The starting design was an 89-residue minibinder, modelled with one of its β-strands lying along a strand of its target, a protein-L-isoaspartate O-methyltransferase family protein from Rhizobiaceae. All structures and outcomes here were computed predictions, with no experimental check.

Target sequence: MTDLINVGSGDVVLEIGTGSGYQAAVLSPIATKVYSIEIIPDLGKRAAARLAEFRFDNVEVKVGDGYHGWPAHAPFDGIVVTAAASHIPPPLIEQLAKGGRMVVPVGGPFGTQVEKRGDGSITTRQLLPVSFVPLRGGRTR

Starting binder: QPGRPRVDAYARGFLIIERREDRFVIRAILEVEIKINDDPPEIHPVNFNFVVPEKSDEPIVRLTSRKRVRTSSGFIITLEYEIVFPYPQ

In silico complex, binder last:
């Protein structure tokens, strides 16, 4: 995950899903600043306390819904999403700096269609398992 | 159903999204596990042809890698795509 966003010194990073704080601790010595959002309050509080205890002082944790990002500190040079998503949240795309990178895990049933052809052969069609929405207009929920 | 195999497919992977001045460039790295579930036994050969949109009006989608490995219950297919969304100005 960390190598995929190509983060270095001078970079500001957003993490969606703080978890234990492990990924944020990995980012801390590499980036200038790490902002991290955890939706589970007790998990976020424990992660923040752990990061402070081990002197990862450039990491700031917020408890909240990461879908909307963290506009007050945008734009971000890197965005790491740690939980699988069914689509890319438009607010995170808007908060991504030009030249920045975002990594999003994806998963789920792959859209496979099975078709029996006239000659008896079977064809399968796979669909890309993600949805993209235009950023222009910002009308996606 | 008389002798028709069932196919279950599950994908996982990640997207690497890079914002450019006038476009998004997305590299999708996917692992698709395909399981062939026979309710009578394995005497029903199934040929799989994967159709990938190589051109679209939008976005531009390019398959850059495809690998297939046989498993005891089917296949694992690893796919990489390059996807370009022009960013409206």
């Amino acid at each position: 995950m960390t190598d995929l966003i190509n983060v270095g010194s001078g970079d500001v990073v957003l993490e969606i899903g703080t978890g234990s704080g492990y990924q944020a601790a990995v980012l801390s010595p590499i980036a200038t600043k790490v902002y991290s959002i955890e939706i589970i309050p007790d998990l976020g509080k424990r992660a923040a306390a752990r990061l402070a205890e081990f002197r990862f002082d450039n990491v700031e944790v917020k408890v909240g819904d990461g879908y909307h990002g963290w506009p007050a500190h945008a734009p971000f040079d890197g965005i790491v999403v740690t939980a699988a998503a069914s689509h890319i949240p438009p607010p995170l795309i808007e908060q991504l700096a030009k030249g920045g990178r975002m990594v999003v895990p994806v998963g789920g049933p792959f859209g496979t269609q099975v078709e029996k052809r006239g000659d008896g052969s079977i064809t399968t069609r796979q669909l890309l398992p993600v949805s993209f929405v235009p950023l222009r207009g910002g009308r996606t929920r | 159903q008389p002798g028709r195999p069932r196919v279950d497919a599950y994908a996982r992977g990640f997207l690497i999204i890079e914002r450019r001045e006038d476009r998004f460039v997305i590299r999708a790295i996917l692992e698709v596990e395909i399981k062939i579930n026979d309710d009578p036994p394995e005497i029903h050969p199934v040929n799989f042809n994967f159709v990938v949109p190589e051109k679209s009006d939008e976005p531009i989608v390019r398959l850059t890698s495809r690998k297939r490995v046989r498993t005891s219950s089917g296949f694992i297919i690893t796919l990489e795509y390059e996807i370009v969304f022009p960013y409206p100005q």

Backbone hydrogen bonds joined the chains, pairing binder Ala11, Gly13, Leu15 and Ile17 with target Gly108, Val106, Val104 and Met102, respectively, and binder Arg19 with target Gly99 and Gly100. Hydrophobic side chains packed around this seam, while binder Glu18 and Glu21 formed salt bridges with target Arg101 and Lys98. Each new design was made by mutating the template, meaning the best binder so far.

The first design changed arginine 19, phenylalanine 24 and tyrosine 81 to leucine. The arginine had hydrogen-bonded to the backbone of target Ile93 and Leu96, the phenylalanine had rested on Ile93, and the tyrosine had no stable partner. Against the target, this form was predicted to perform worse than the template. The binder shifted, and its Leu19 kept the strand pairing but lost the side-chain hydrogen bonds, a plausible cost of removing polar groups.

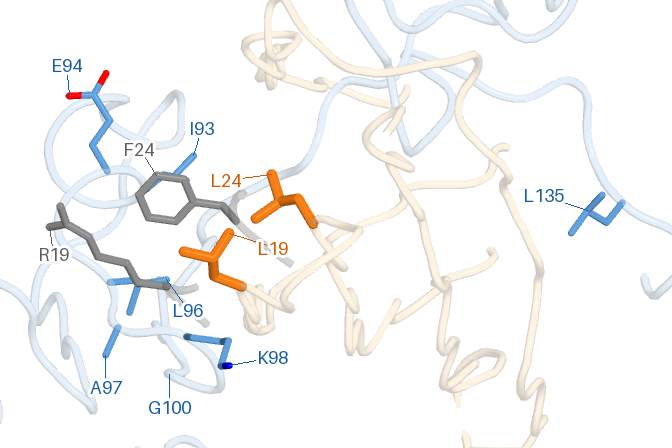
Arginine 19 and phenylalanine 24 to leucine, with old side chains gray, new ones orange, and target residues including Ile93 and Leu96 blue. Each close-up shows one of several predicted models, with close polar atoms joined by dashes; some don't hold up in repeat predictions, and the text doesn't count them.

Asparagine 47 to serine and isoleucine 83 to methionine altered two residues without lasting target contacts. With these mutations, the binder was expected to bind less avidly. It could not be placed reliably on the target, a result the original contacts did not explain.

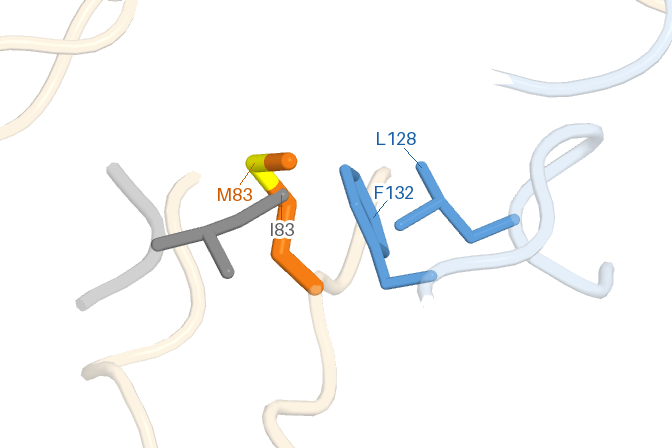
Isoleucine 83 to methionine, overlaid on the template's pose near target Leu128 and Phe132.

Phenylalanine 24 to asparagine removed the ring lying on target Ile93, while phenylalanine 50 to leucine changed a residue outside the interface. The predicted effect on binding was a large reduction. No convincing arrangement emerged. A small polar amide would cover isoleucine poorly, although either mutation might also have disturbed the binder's fold.

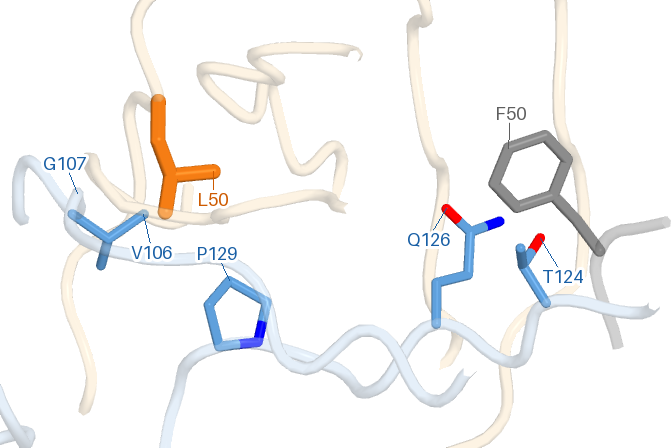
Phenylalanine 50 to leucine, overlaid on the template's pose with target Val106, Gln126 and Pro129.

The next design combined alanine 11 to glycine, leucine 15 to isoleucine and leucine 79 to isoleucine. The first two positions belonged to the backbone seam, with binder Leu15 also touching target Ile88 and Val106; the third had no steady contact. The combination was a predicted loss for binding. Its placement was uncertain. Isoleucine branches nearer the backbone than leucine and may have fitted position 15 poorly.

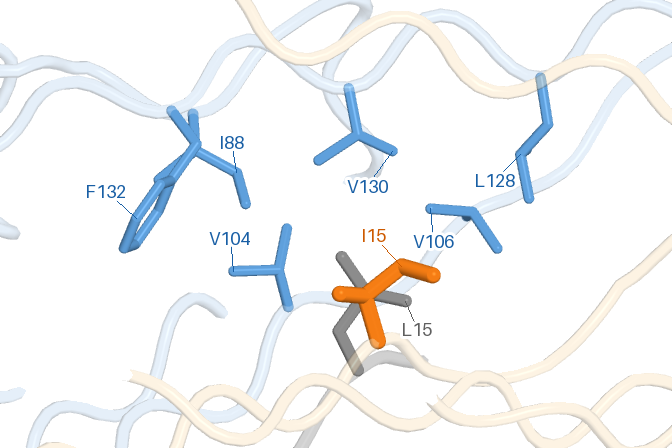
Leucine 15 to isoleucine among target Ile88, Val104 and Val106.

Leucine 15 to valine, arginine 19 to leucine and leucine 30 to valine replaced side chains that had met target Ile88, Leu96 and Leu128, respectively. This form was computed to perform far worse than the template. No dependable complex resulted, perhaps because two hydrophobic side chains were shortened just as the arginine's hydrogen bonds were removed.

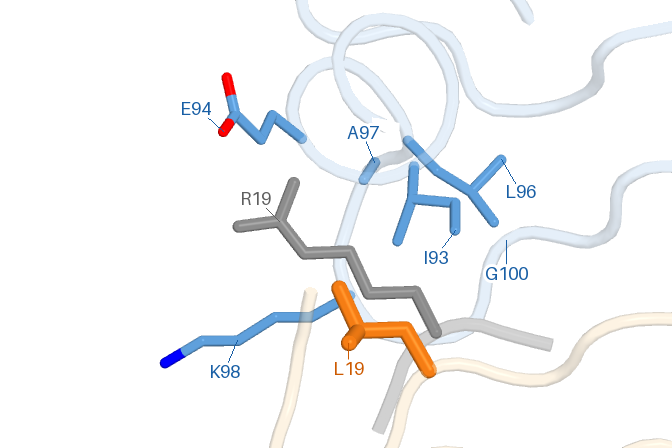
Arginine 19 to leucine beside target Ile93, Leu96 and Lys98.

Alanine 11 to aspartate and arginine 19 to histidine changed both ends of the seam, at target Gly108 and Gly100, and came with asparagine 47 to serine outside it. The binder was expected to bind much less avidly. Its position was unresolved. Histidine lacks arginine's reach, and aspartate may have brought an unpaired charge against the target's backbone.

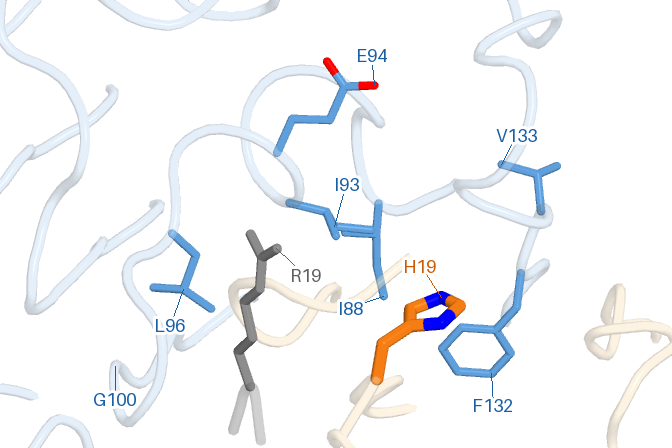
Arginine 19 to histidine, overlaid on the template's pose near target Ile93, Glu94 and Leu96.

Still working from the starting binder, the next design changed arginine 68 to glutamate and tyrosine 81 to lysine. Neither old residue had touched the target consistently. What this pair did to predicted binding was improve it greatly, and the design became the template. In a shifted pose, binder Glu68 formed a salt bridge with target Arg117, and binder Lys81 lay against target Leu128. Binder Arg4, Val7 and Ala9 also gained contacts with target Val114, Thr124 and Phe110. The charge reversal probably suited the target's arginine, and lysine's hydrocarbon stem can pack against leucine, but neither mutation was tested alone.

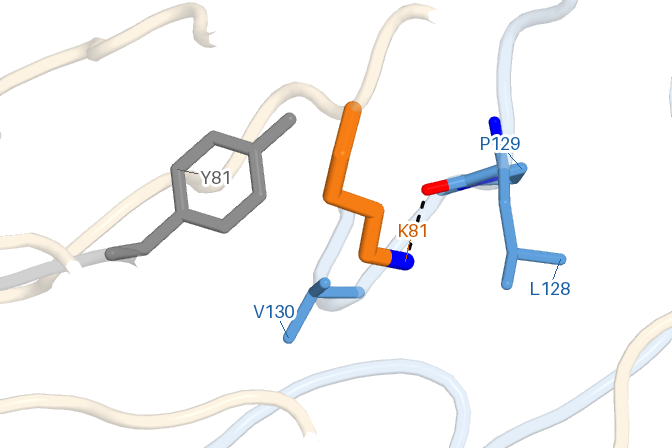
Tyrosine 81 to lysine near target Leu128, Pro129 and Val130, with the old binder overlaid on the new pose.

Phenylalanine 24 to proline and isoleucine 77 to valine changed residues that now rested on target Ile93 and Thr124. The pair was a computed loss for binding. The proline made no sustained contact, and the valine only grazed target Thr124 and Gln126. Reduced packing was a likely cause, and proline, lacking a backbone NH, often suits strands poorly.

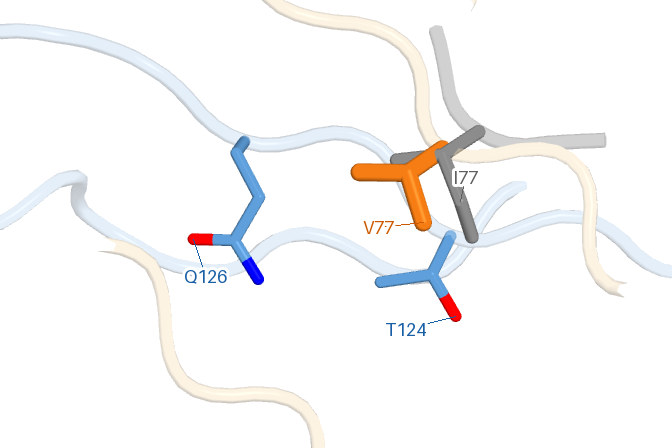
Isoleucine 77 to valine beside target Thr124 and Gln126.

Isoleucine 16 to methionine came with isoleucine 17 to valine. The former had touched target Leu4 and Arg101, the latter target Ile88, Ile93 and Met102. Against the target, this form was predicted to do worse than the template. Methionine exchanged target Leu4 for Val103, valine retained only Met102, and the salt bridges from binder Glu21 and Glu68 disappeared. Valine was possibly too short to fill its site.

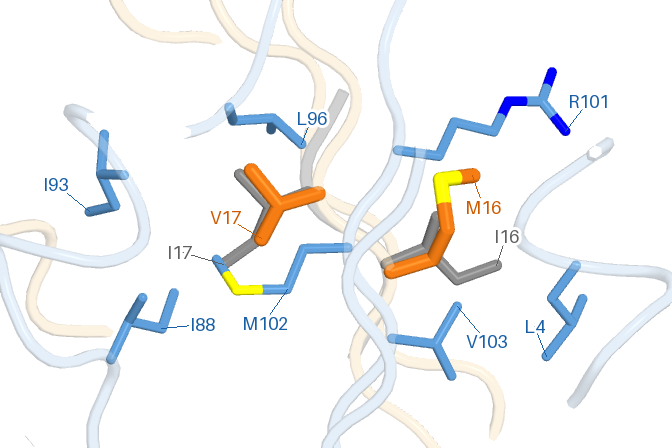
Isoleucine 16 to methionine and isoleucine 17 to valine, with target Leu4, Ile88, Met102 and Val103.

Another design carried glutamate 21 to phenylalanine, glutamate 82 to lysine and proline 86 to asparagine. These residues had, respectively, formed a salt bridge with target Lys98, brushed target residues 128 to 130, and lain against target Ile88 and Pro90. The binder was expected to bind less avidly. The phenylalanine made a backbone hydrogen bond to target Lys98, the lysine met target Pro129, and the asparagine kept only Pro90. Lost packing and charge pairing may have mattered, although binder Glu54 supplied a replacement salt bridge.

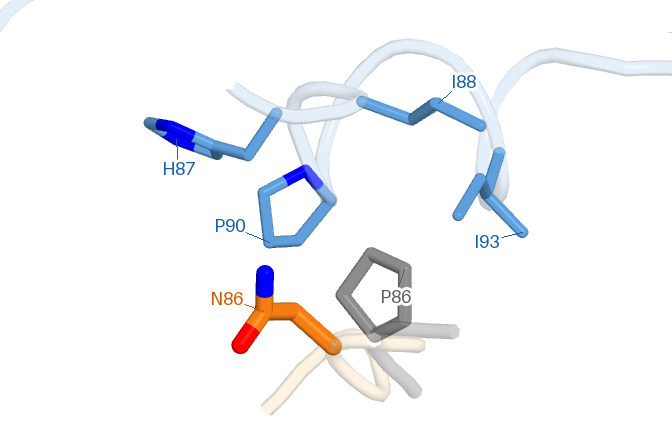
Proline 86 to asparagine near target Ile88 and Pro90.

Arginine 19 to asparagine, lysine 81 to phenylalanine and phenylalanine 85 to lysine came next. The arginine had bonded to the backbone of target Ile93, Glu94 and Leu96, while the others had touched target Leu128 and Ile93. The modelled effect was to reduce binding sharply. The pose moved, and binder positions 81 and 85 lost their contacts. Binder Asn19 bonded to target Leu96 and Ala97 but no longer to the preceding helix, suggesting that polarity could not replace length.

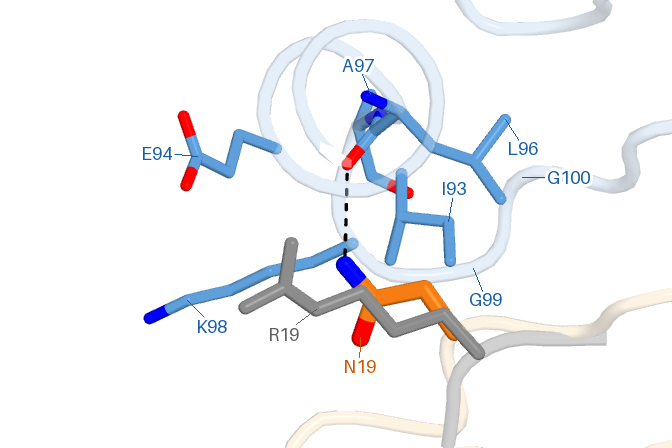
Arginine 19 to asparagine beside target Ile93, Leu96 and Ala97.

Phenylalanine 14 to alanine removed a ring touching target Met1, Leu4, Val103 and Pro105, and isoleucine 76 to valine trimmed a residue that skimmed target Arg117 and residues 121 to 124. The pair was roughly binding-neutral in the prediction, and the template stayed. Both new side chains made only faint contact. Apparently the ring contributed less than its many neighbours suggested.

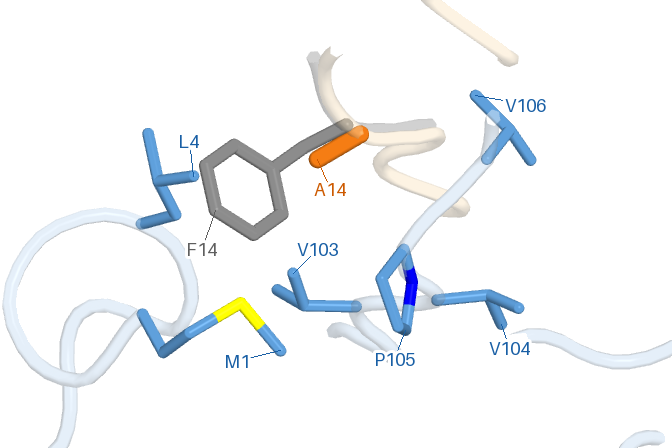
Phenylalanine 14 to alanine among target Met1, Leu4, Val103 and Pro105.

Arginine 4 to leucine, alanine 11 to glycine and glutamate 18 to aspartate changed residues packed against target Val114, Phe110 and Arg101, respectively. This form was predicted to perform better than the template, and replaced it. Binder Asp18 formed a salt bridge with target Arg101, where the previous template's glutamate had only packed. Glycine kept the backbone bond to target Gly108, and leucine scarcely reached Val114. Binder Val7, Phe48 and Ile76 gained packing with target Thr112, Phe110 and Arg117. The shorter acid may have placed its charge better, and glycine may have let neighbours settle, but their contributions could not be separated.

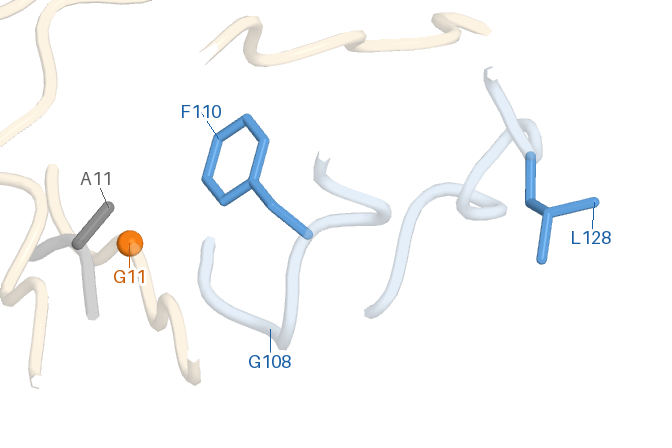
Alanine 11 to glycine near target Gly108 and Phe110.

Tyrosine 10 to tryptophan enlarged a ring lying on target Gly108 and Pro109, while tyrosine 87 to phenylalanine altered one that grazed target Pro90. The binder was expected to bind about as before, and neither mutation was kept. Tryptophan preserved the packing and reached target Arg141, while phenylalanine had no regular partner. Either large aromatic seemed adequate at position 10.

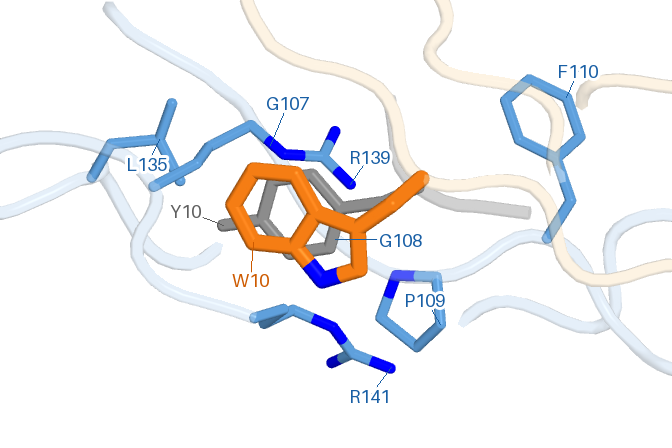
Tyrosine 10 to tryptophan with target Gly108, Pro109 and Arg141.

Glycine 13 to leucine was combined with leucine 30 to asparagine and valine 32 to glutamate. The glycine had paired with target Val106, and the other two had packed around target Phe110. What the variant did to computed binding was reduce it severely. No reliable pose was found. Polar groups probably made poor neighbours for the ring, and leucine may have strained a loop suited to glycine.

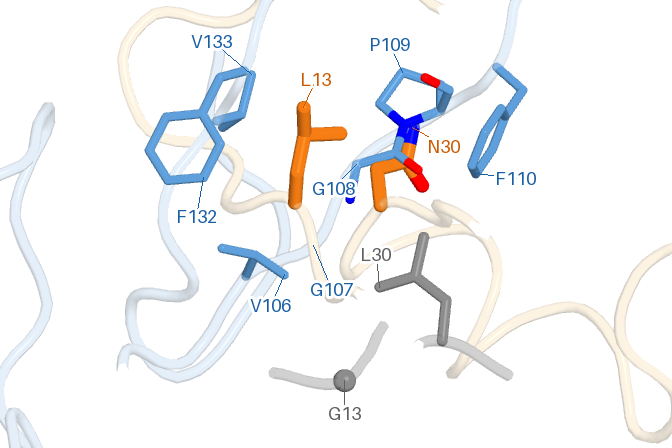
Glycine 13 to leucine and leucine 30 to asparagine, overlaid on the template's pose near target Val106 and Phe110.

Phenylalanine 14 to leucine, leucine 15 to phenylalanine and isoleucine 17 to valine all lay in the pairing strand. The first residue had covered the patch around target Leu4, and the others had shared target Ile88. Together they were a predicted loss for binding. The backbone bonds survived, but binder Leu14 missed target Leu4, binder Phe15 met target Val106 and Val130 instead, and binder Val17 touched only target Met102. Uncovering target Ile88, which also lost binder Pro86, was a plausible cause.

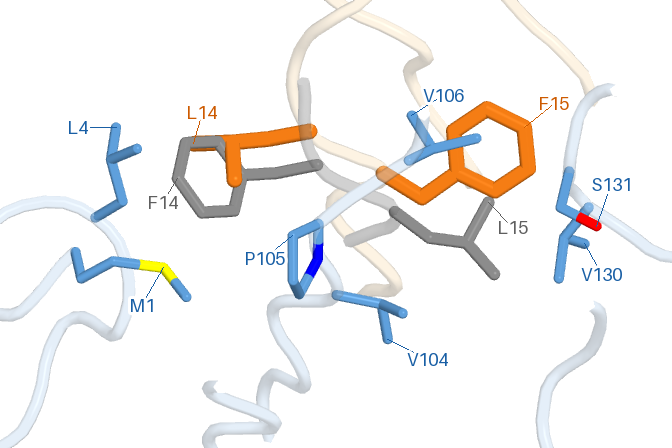
Phenylalanine 14 to leucine and leucine 15 to phenylalanine, with target Leu4, Val106 and Val130.

Phenylalanine 24 to methionine, arginine 66 to tyrosine and isoleucine 77 to leucine followed. The phenylalanine had covered target Ile93, the arginine had brushed target Leu127, and the isoleucine had no persistent contact in this template. The new form was predicted to perform far worse. It could not be positioned with confidence. Every replacement of binder Phe24 had accompanied a loss, suggesting that its ring mattered, though it was never changed alone.

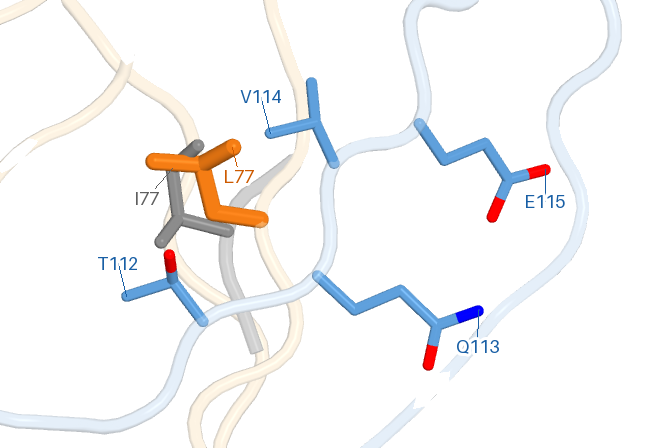
Isoleucine 77 to leucine, overlaid on the template's pose near target Thr112 and Val114.

Phenylalanine 48 to tyrosine and phenylalanine 85 to isoleucine changed rings resting on target Phe110 and Ile93. With them, the binder was expected to bind less avidly. Tyrosine only skimmed target Phe110 and Leu128, and isoleucine lost steady contact. New packing of binder Lys81 and Ile83 against target Phe132 apparently did not compensate.

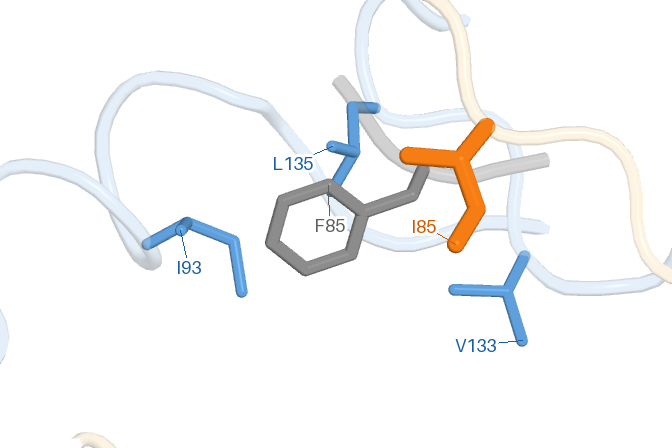
Phenylalanine 85 to isoleucine with target Ile93, Val133 and Leu135.

Tyrosine 10 to isoleucine removed the ring over target Gly108 and Pro109, and glycine 13 to asparagine added a side chain where the backbone paired with target Val106. The predicted effect was a steep fall in binding. Asparagine kept that bond and packed against Val106, but isoleucine found no stable partner, and binder Ala9 and Gly11 lost their backbone bonds to target Phe110 and Gly108. Either mutation could have loosened this end of the seam.

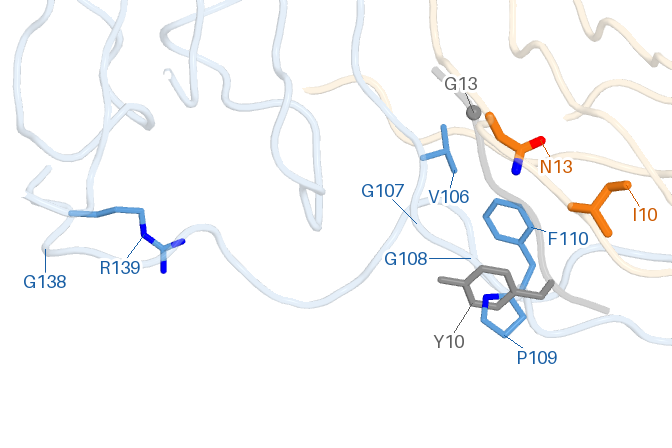
Tyrosine 10 to isoleucine and glycine 13 to asparagine beside target Val106, Gly108 and Pro109.

The best design overall carried arginine 4 to leucine, alanine 11 to glycine, glutamate 18 to aspartate, arginine 68 to glutamate and tyrosine 81 to lysine. It was predicted to bind far better than the starting design, with a confidently modelled interface.

Final binder: QPGLPRVDAYGRGFLIIDRREDRFVIRAILEVEIKINDDPPEIHPVNFNFVVPEKSDEPIVRLTSRKEVRTSSGFIITLEKEIVFPYPQ

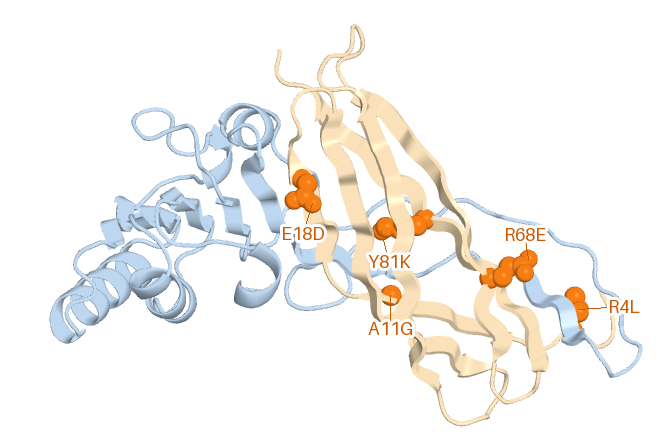
The whole final complex, with the target pale blue, the binder pale orange, and side chains that differ from the start as orange spheres.

The predictions favored a binder whose residues 9 to 19 paired, backbone to backbone, along target residues 99 to 110. Within that stretch they favored a large aromatic at position 10, glycine at 13, leucine at 15 and isoleucine at 17 over target Ile88, and arginine at 19 to reach the backbone of the target's helix. Glycine suited position 11, while the ring at 14 appeared dispensable.

Around the seam, they favored phenylalanines at binder positions 24 and 85 against target Ile93, proline at 86 against target Ile88 and Pro90, and nonpolar side chains at 30, 32 and 48 around target Phe110. Acids at binder positions 18 and 21 complemented target Arg101 and Lys98. Binder Glu68 and Lys81 together brought the largest predicted gain, although neither remained a steady contact in the final model. The changes to avoid were shortening the arginine at 19, uncovering the target's Ile88 or Ile93, placing polar groups around its Phe110, and adding bulk at binder position 13. Since mutations always came in groups, each preference for a single position remained an inference.